Student: The target is a thermonuclease family protein from an uncultured Ruegeria species: MKVPYIYRAHVTEIYDADTITVTVDQGFHGSLEELKIRLFGINAPEVRGPERPEGLISRDWLREQILGKDIIMQTFKAGRGKGKYGRWLANIYRSEGDEISLNDEMINLGLAKAADY

The starting binder is an antibody Fv, numbered sequentially along each chain: VH: EVQLQQSGAELVKPGASVKLSCKASGYTSTNDVMHWVKQRPGRGLEWIGRIIPSVEFPKYNLKFKSKATLTVDKPSSTAYMQLSSLTSEDSAVYYCARTDSNNGLVIYYWGQGTTLTVSS VL: QAVVTQESALTTSPGETVTLTCRSSTGAVTERNNANWVQEKPRHLFTGLIGGTSYRIPGVPARFSGSLIGNKAALTITGAQTEDEAIYFCALVIDSNWVFGGGTKLTVL

Predicted starting complex, target first:
């Protein structure tokens, strides 16, 4: 792992299986609330339009795994162009010490596809 | 700890269908995945498919997509595999295998196997 | 159709280090292929050993380790024991499908 930005975060919303909303506790007197996170390196089926049935399956799975729970995020800065949408990119894990991200787990389960970002 | 108990041996005629079961006992988990695997003598292991019980979402190896149907009964923690239009090529030992509660990608537990014999 | 290839047989001696490999027909094996290693002992006794390339399942002896070596997944047994005589299967996830190798029969003499 190169230079990691690692945070504990609380999952407050899951819009689809590659987009979540979190609160990040920065310690002491600070927290970042309602921070939108794009899951790095994956594309989930859309929750609207023709892909909706598959998109809902993937979203509902992710909700069962982490909604309302604390997770570990490893963040990256968005590349050029992507940063203008104001979303952070992250690999997410259920707990500290996990070796396999939920991002990769979703690819392996067929709940999302690999994507370059 | 999880134990997987599979249904008993089956002797069936060609053309019939059979439904095999795999009951999980011990921990329950929302991130478990139940896999089904075929073993024939000298031919190693073939992945048939898996089902994600929490969302009742099966995925099949294309080779088995018209042969196998995977389902679950969540209240009894039992997974099922129905095999249809049986031929002698379906004679094998069939295993269920299950992932860990904290790691949906690592197969921890294996059932004891169910022997299926398809004989005229 | 993806094919996963393992050595058909290997022989080692008690105390020796032996490495089993697992190769994909579709390219180099990476962490995304989620290599799993499973031991089969007589009478169809299957035991999970490793998943996620290197994650050792709790209760599996520390002499078993998983890694990527070159373009392959590898299972290394450091200090083989006679009870390690078994058939070892690897499985790789390729395009969300699990593909098992043909198995390596390990003999410990």
């Amino acid at each position: 792992m190169k230079v990691p930005y690692i945070y504990r975060a609380h999952v407050t919303e899951i819009y689809d299986a590659d987009t979540i909303t979190v609160t990040v506790d920065q310690g002491f007197h600070g927290s970042l609330e309602e921070l939108k996170i794009r899951l790095f390196g994956i594309n989930a089926p859309e929750v609207r339009g023709p892909e909706r049935p598959e998109g809902l399956i993937s979203r509902d799975w992710l909700r069962e795994q982490i909604l309302g729970k604390d997770i570990i995020m490893q963040t990256f800065k968005a590349g050029r162009g992507k940063g203008k949408y104001g979303r952070w990119l992250a690999n997410i894990y259920r707990s500290e010490g996990d070796e396999i991200s939920l991002n990769d787990e979703m690819i392996n389960l067929g709940l999302a596809k690999a994507a370059d970002y | 700890e999880v134990q997987l108990q599979q249904s008993g041996a089956e002797l069936v005629k060609p053309g019939a269908s059979v439904k095999l079961s795999c009951k999980a006992s011990g921990y329950t988990s929302t991130n478990d995945v139940m896999h089904w695997v075929k073993q024939r003598p000298g031919r190693g292991l073939e992945w048939i498919g898996r089902i994600i019980p929490s969302v009742e979402f099966p995925k099949y190896n294309l080779k088995f997509k018209s042969k196998a149907t995977l389902t679950v009964d969540k209240p009894s923690s039992t997974a099922y595999m129905q095999l249809s239009s049986l031929t002698s090529e379906d004679s094998a030992v069939y295993y269920c295998a299950r992932t860990d509660s904290n790691n949906g990608l690592v197969i921890y537990y294996w059932g004891q196997g169910t022997t299926l014999t398809v004989s005229s | 159709q993806a094919v996963v290839t393992q050595e058909s047989a290997l022989t080692t001696s008690p105390g020796e280090t032996v490495t089993l490999t697992c190769r994909s027909s579709t390219g180099a094996v990476t962490e995304r292929n989620n290599a799993n290693w499973v031991q089969e002992k007589p009478r169809h006794l299957f035991t999970g050993l490793i998943g996620g390339t290197s994650y050792r399942i709790p209760g599996v002896p520390a002499r078993f380790s998983g890694s990527l070596i070159g373009n392959k997944a590898a299972l290394t047994i450091t200090g083989a024991q006679t009870e390690d005589e078994a058939i070892y299967f690897c499985a790789l996830v390729i395009d969300s499908n699990w593909v098992f190798g043909g198995g390596t029969k390990l003999t410990v003499l």

Where does it sit?

Tutor: On a helical patch including target Ile57, Trp61, Glu64, Gln65 and Asp104 to Leu109, and on loop residues such as Arg94, Ile100 and Leu111. Binder residues will carry VH or VL; all others are the target's. Every structure and outcome here is computed, with none tested by experiment.

Student: VH Ser54 grazes Trp61 and Glu64, and VL Ser96 hydrogen-bonds to the Ile107 backbone. What's the verdict on VH Ser54Asn/VL Ser96Tyr?

Tutor: Much weaker predicted binding, with no reliable pose. Tyrosine may be too bulky so near the target backbone, though either edit could be responsible.

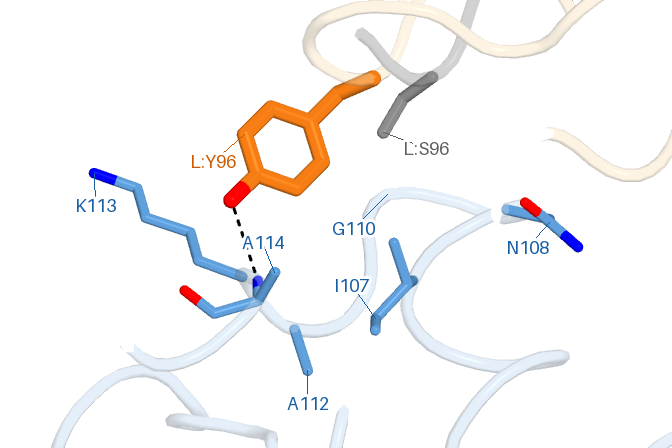
VL Ser96Tyr near Ile107 and Gly110, with the old side chain gray, the new one orange and the target blue. The close-ups each come from a single predicted structure, whose polar contacts are dashed; the text counts only contacts that most of the models share.

Student: VH Asn31 rests against Arg94, while VH Glu56 makes no lasting contact. How does VH Asn31Ser/Glu56Asp rank?

Tutor: Higher in the predictions, so it becomes the running best. The serine only brushes Gln65 and Arg94, and the aspartate stays out of contact, leaving the gain unexplained.

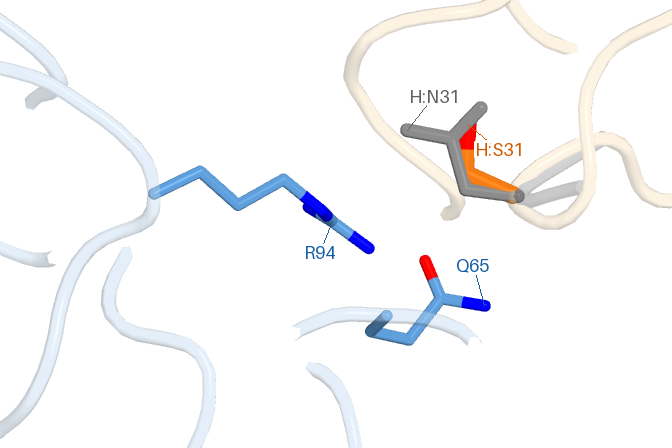
VH Asn31Ser beside Gln65 and Arg94.

Student: In CDR-H3, the backbone of VH Gly104 hydrogen-bonds to Glu105. What does VH Gly104Ile do to affinity?

Tutor: Predicted affinity falls. Isoleucine lies against Trp61 and Glu105, but that hydrogen bond goes, as does one from VH Thr30 to Gln65. The loop may need glycine's small size or flexibility.

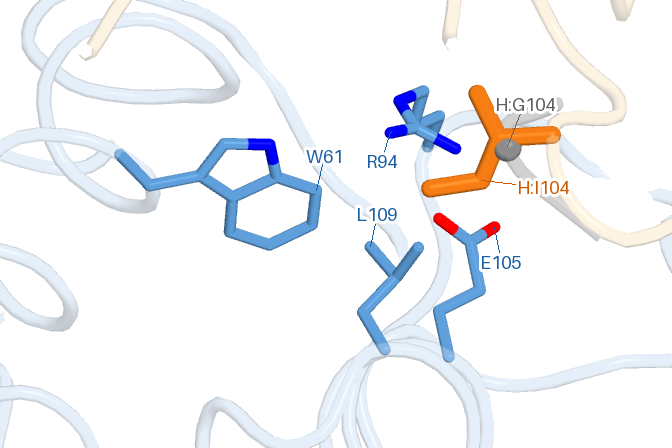
VH Gly104Ile among Trp61, Arg94, Glu105 and Leu109.

Student: VH Asn102 just reaches Arg94. Would VH Asn102Ser impair recognition?

Tutor: No, modeled recognition holds steady. Serine touches Arg94 just as lightly, so the amide probably adds little. The running best stays.

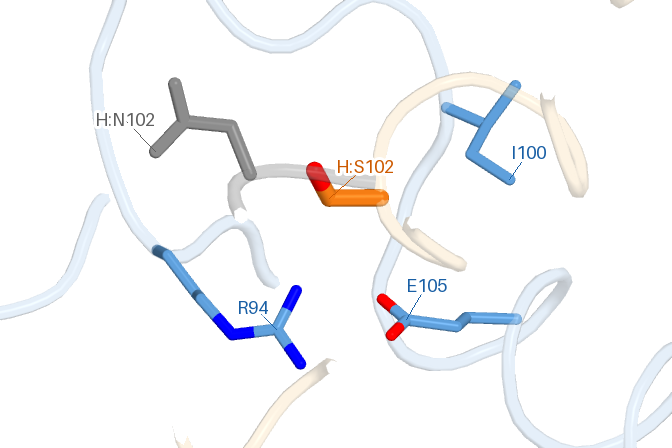
VH Asn102Ser near Arg94, Ile100 and Glu105, with the old binder overlaid on the new pose.

Student: VL Glu31 has no stable contact, and VL Ser96 bonds to the backbones of Ile107 and Gly110. What about VH Asn102Ser with VL Glu31Val/Ser96Ala?

Tutor: Stronger predicted binding, and all three edits carry forward. Valine brushes Ile100, alanine sits lightly along Ile107 to Gly110, and VH Ser102 grazes Arg94 and Asp98. Since the VH edit was neutral alone, the VL pair probably matters, perhaps by removing a negative charge near an acidic surface.

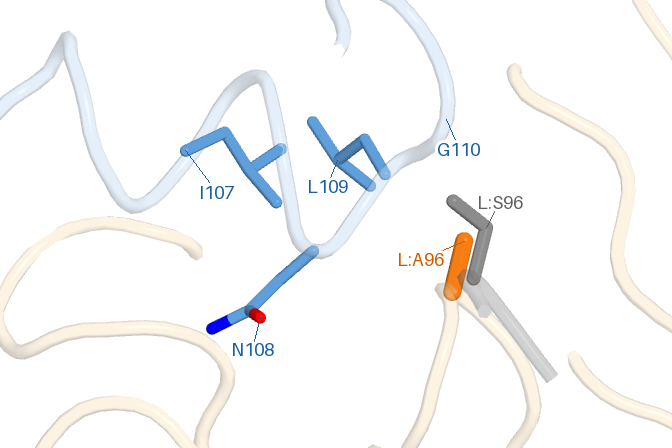
VL Ser96Ala along Ile107, Asn108, Leu109 and Gly110.

Student: VH Val55 nestles against Ile57, Asp60 and Trp61, and VH Gly104 now just grazes Ile100. Where does VH Val55Thr/Gly104Arg rank?

Tutor: Far below the running best in the predictions. Threonine keeps Ile57 and Trp61, arginine lands near Arg94, and VH Ile52 loses Leu109 and Leu111. Charge repulsion and a hydroxyl on a greasy patch could both contribute.

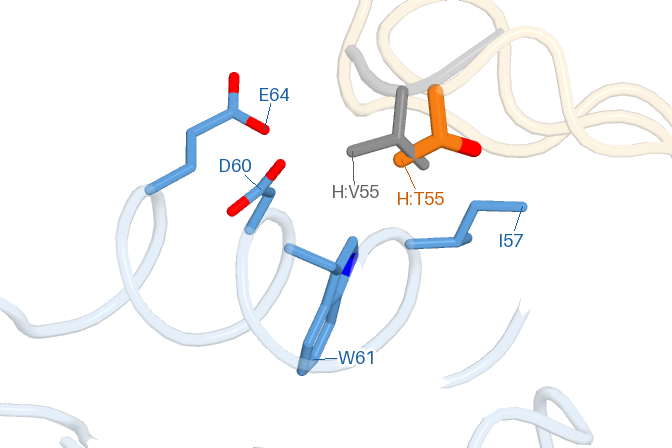
VH Val55Thr beside Ile57, Asp60 and Trp61.

Student: VL Asn34 lightly touches Ile100 and Asn108. How does VL Asn34Phe affect affinity?

Tutor: It decreases in the model. The ring presses on Asp104 and Asn108, while VL Arg32 loses its backbone hydrogen bond to Asn108. Added bulk seems to disturb its neighbors at this polar spot.

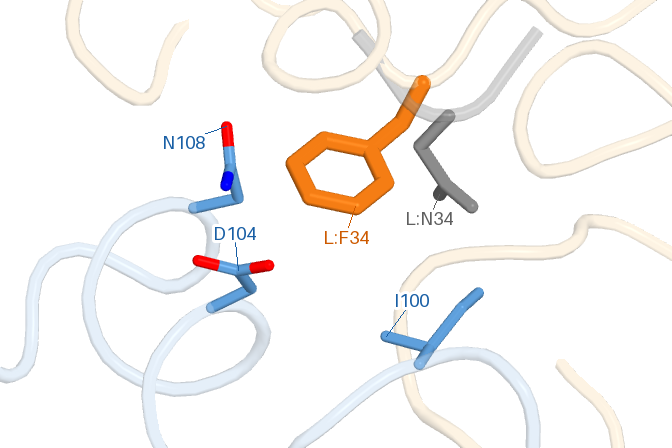
VL Asn34Phe near Ile100, Asp104 and Asn108.

Student: VH Thr30 bonds through its backbone to Gln65, VH Phe57 covers Ile57 and Leu111, and VH Gly104 skims Ile100. Would VH Thr30His/Phe57Gly/Gly104Thr hurt recognition?

Tutor: Yes, it is predicted to. Threonine bonds to Glu105 and meets Leu109, but histidine makes no stable contact, glycine hardly reaches Ile57, and VH Ile52 again loses both leucines. Those losses may outweigh the gains.

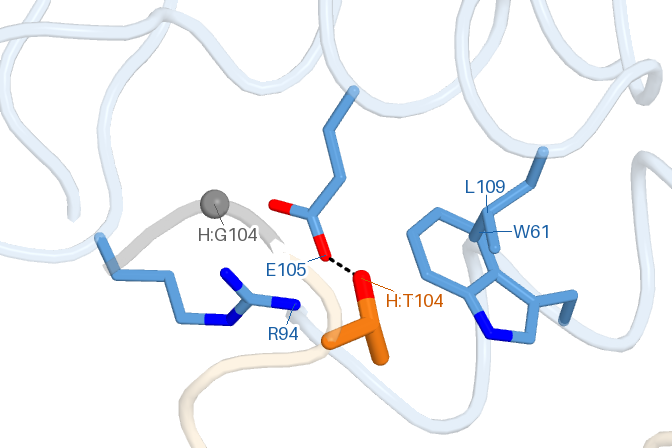
VH Gly104Thr near Glu105 and Leu109, with the old binder overlaid on the new pose.

Student: VH Phe57 still covers that pair, and VL Gly52 grazes Ile100. What's the verdict on VH Phe57Ser/VL Gly52Asn?

Tutor: No real predicted change, so neither is kept. Serine only brushes Ile57, and asparagine brushes Glu99 and Ile100. The ring appears dispensable, unless the asparagine compensates.

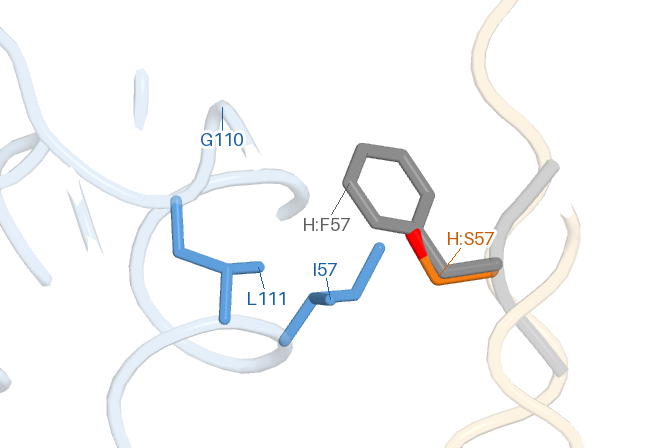
VH Phe57Ser beside Ile57, Gly110 and Leu111.

Student: VH Leu105 leans on Asn108 and Leu109. How does VH Leu105Gly compare?

Tutor: It is predicted to be level with the running best, which stays. Glycine loses those contacts, but VH Ser101 settles on Leu109 and VH Ser102 on Arg94, so the loop may compensate by shifting.

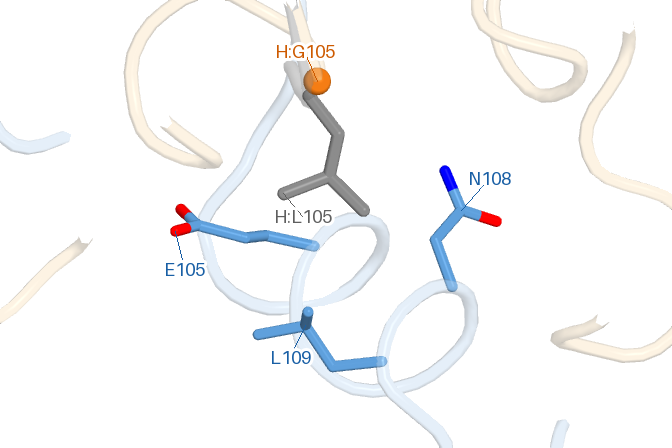
VH Leu105Gly near Glu105, Asn108 and Leu109.

Student: VH Ser31 skims Gln65 and Arg94, and VL Ala96 skims Ile107 to Gly110. What does reverting both, VH Ser31Asn/VL Ala96Ser, do to affinity?

Tutor: Computed affinity drops. Serine regains its bond to the Ile107 backbone and asparagine's contacts remain light, while VH Ile52 loses Leu109. Restoring a hydrogen bond is apparently not enough, though the blame can't be divided.

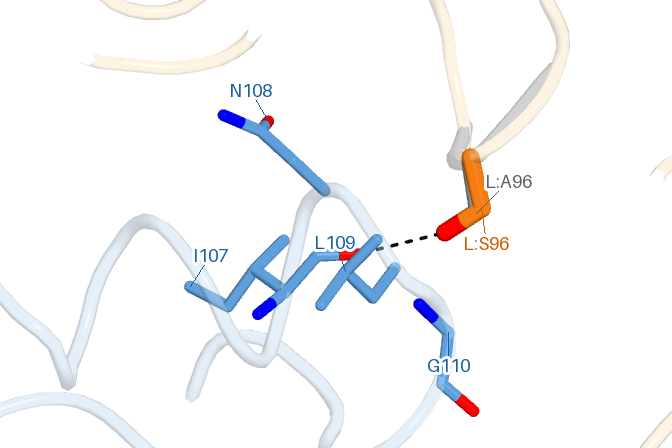
VL Ala96Ser along Ile107, Asn108, Leu109 and Gly110.

Student: VH Ser54 now bonds to Glu64. VL Arg32 forms a salt bridge with Asp104 and a backbone bond to Asn108, and VL Asn34 grazes Ile100 and Asn108. Would VH Ser54Gly with VL Arg32Leu/Asn34Lys impair recognition?

Tutor: Yes, in the model. Both hydrogen bonds and the salt bridge vanish, and lysine merely brushes Asn108. Losing these polar anchors is the likely cost.

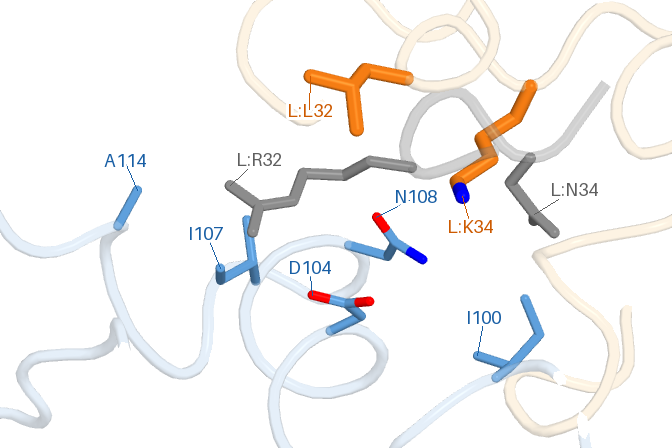
VL Arg32Leu/Asn34Lys near Ile100, Asp104 and Asn108.

Student: VH Thr30 holds Gln65, VH Lys59 grazes Leu109, and VH Leu105 rests on Asn108 and Leu109. What's the verdict on VH Thr30Asn/Lys59Pro/Leu105Ile?

Tutor: Much weaker predicted binding. Asparagine adds a bond to the Glu64 backbone and isoleucine adds Ile100 and Glu105, although VH Ile52 loses Leu111. The contacts don't explain so large a drop; proline might strain the strand flanking CDR-H2.

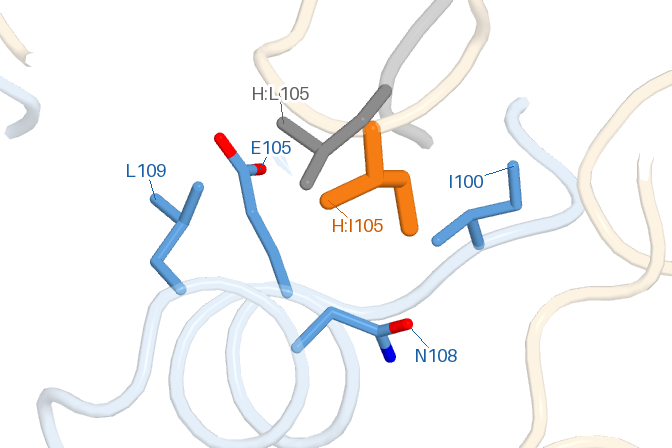
VH Leu105Ile among Ile100, Glu105, Asn108 and Leu109.

Student: VH Thr99 has no lasting contact, VH Gly104 skims Ile100, and VL Val93 sits on Asn108. Where does VH Thr99Gly/Gly104Gln with VL Val93Ile rank?

Tutor: Below the running best, as predicted. Glutamine meets Glu105, isoleucine keeps Asn108, and the new glycine stays out of contact. Altered CDR-H3 shape is a plausible cause, consistent with the other replacements of VH Gly104.

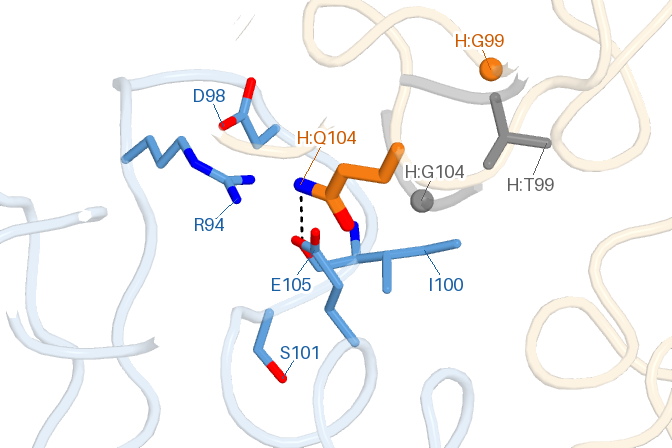
VH Thr99Gly/Gly104Gln near Arg94, Ile100 and Glu105.

Student: VH Asp100 makes no stable contact. How does VH Asp100Ser affect affinity?

Tutor: Predicted affinity rises, making this the running best. Serine makes no stable contact either, but VH Asn103 now lies against Glu99 and bonds to the Ile100 backbone. Removing the charge may let the loop settle against this acidic stretch.

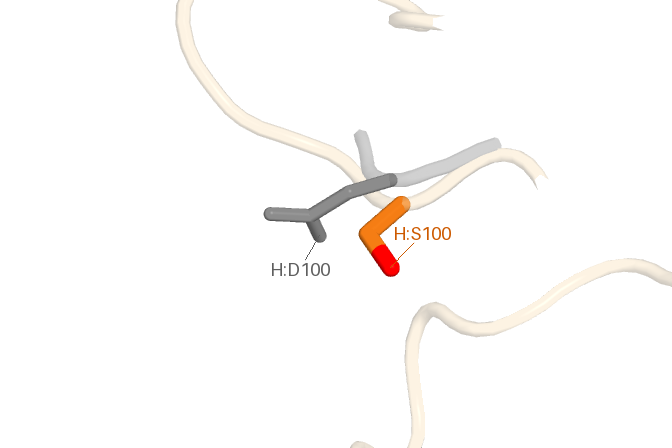
VH Asp100Ser, with no target residue close enough to draw.

Student: VH Ser31 brushes Gln65 and Arg94, and VL Gly52 brushes Ile100. Would VH Ser31Asn/VL Gly52Leu harm recognition?

Tutor: Yes, the model says so. Leucine rests on Ile100, but VH Ser101 loses hydrogen bonds to Arg94 and Glu105, and VH Asn103 loses one to the Glu99 backbone. Leucine may displace CDR-H3, though VH Ser31Asn also featured in an earlier setback.

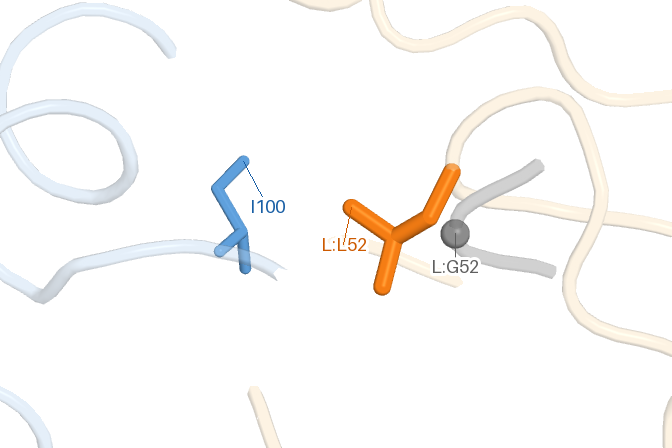
VL Gly52Leu beside Ile100.

Student: VH Val33 lightly touches Leu109, and VH Ser102 lightly touches Asp98. What's the verdict on VH Val33Met/Ser102Asp?

Tutor: Weaker predicted binding. Methionine lies against Leu109, but aspartate has no stable contact, and VH Asn103 loses its packing on Glu99 and its bond to Ile100. Repulsion from Asp98 and Glu99 would fit, although methionine could share the blame.

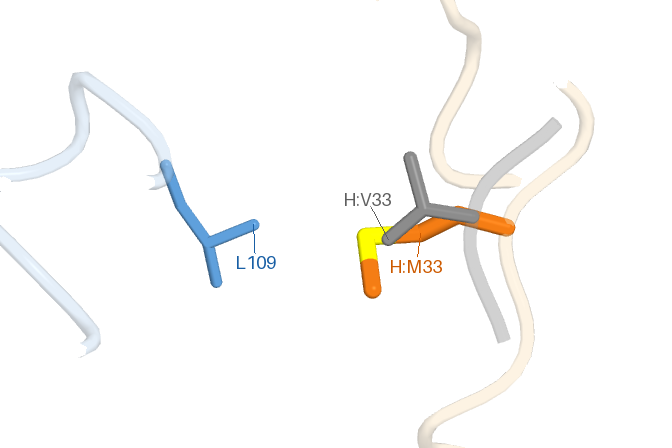
VH Val33Met beside Leu109.

Student: Which design is best overall?

Tutor: The one with VH Asn31Ser/Glu56Asp/Asp100Ser/Asn102Ser and VL Glu31Val/Ser96Ala. It is predicted to bind far better than the start, with a confidently modeled interface: VH: EVQLQQSGAELVKPGASVKLSCKASGYTSTSDVMHWVKQRPGRGLEWIGRIIPSVDFPKYNLKFKSKATLTVDKPSSTAYMQLSSLTSEDSAVYYCARTSSSNGLVIYYWGQGTTLTVSS VL: QAVVTQESALTTSPGETVTLTCRSSTGAVTVRNNANWVQEKPRHLFTGLIGGTSYRIPGVPARFSGSLIGNKAALTITGAQTEDEAIYFCALVIDANWVFGGGTKLTVL

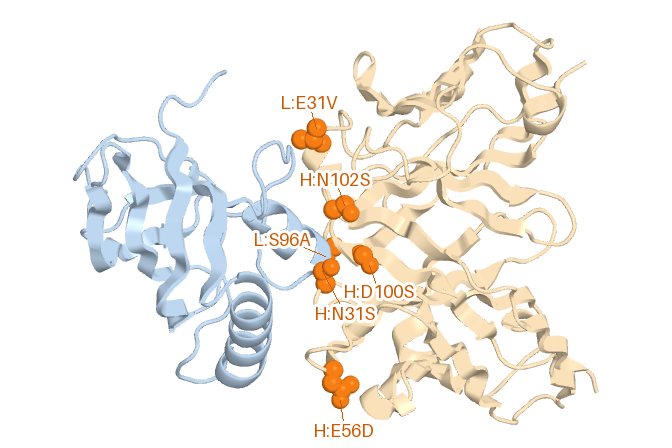
The final complex, with the target pale blue, the binder pale orange and the changed side chains as orange spheres.

Student: So what does this target want from a binder?

Tutor: The predictions favor hydrophobic side chains at VH Ile52 and Val55, covering Leu109, Leu111, Ile57 and Trp61. Around them lie polar anchors: VL Arg32 to Asp104 and Asn108, VH Ser54 to Glu64, VH Arg50 to the Leu109 backbone, and the VH Thr30 backbone to Gln65. VH Phe57 and Leu105 also make contact but appear more replaceable.

In CDR-H3 they favor small, uncharged residues, with VH Ser101 bonding to Arg94 and Glu105, VH Asn103 holding the backbone of Glu99 and Ile100, and glycine kept at VH 104. They disfavor aspartate at VH 100, a large ring at VL 34 and, less certainly, aspartate at VH 102 or bulk at VL 96. Extra contacts often come at the expense of existing ones, so judge each edit by what it does to the whole modeled interface.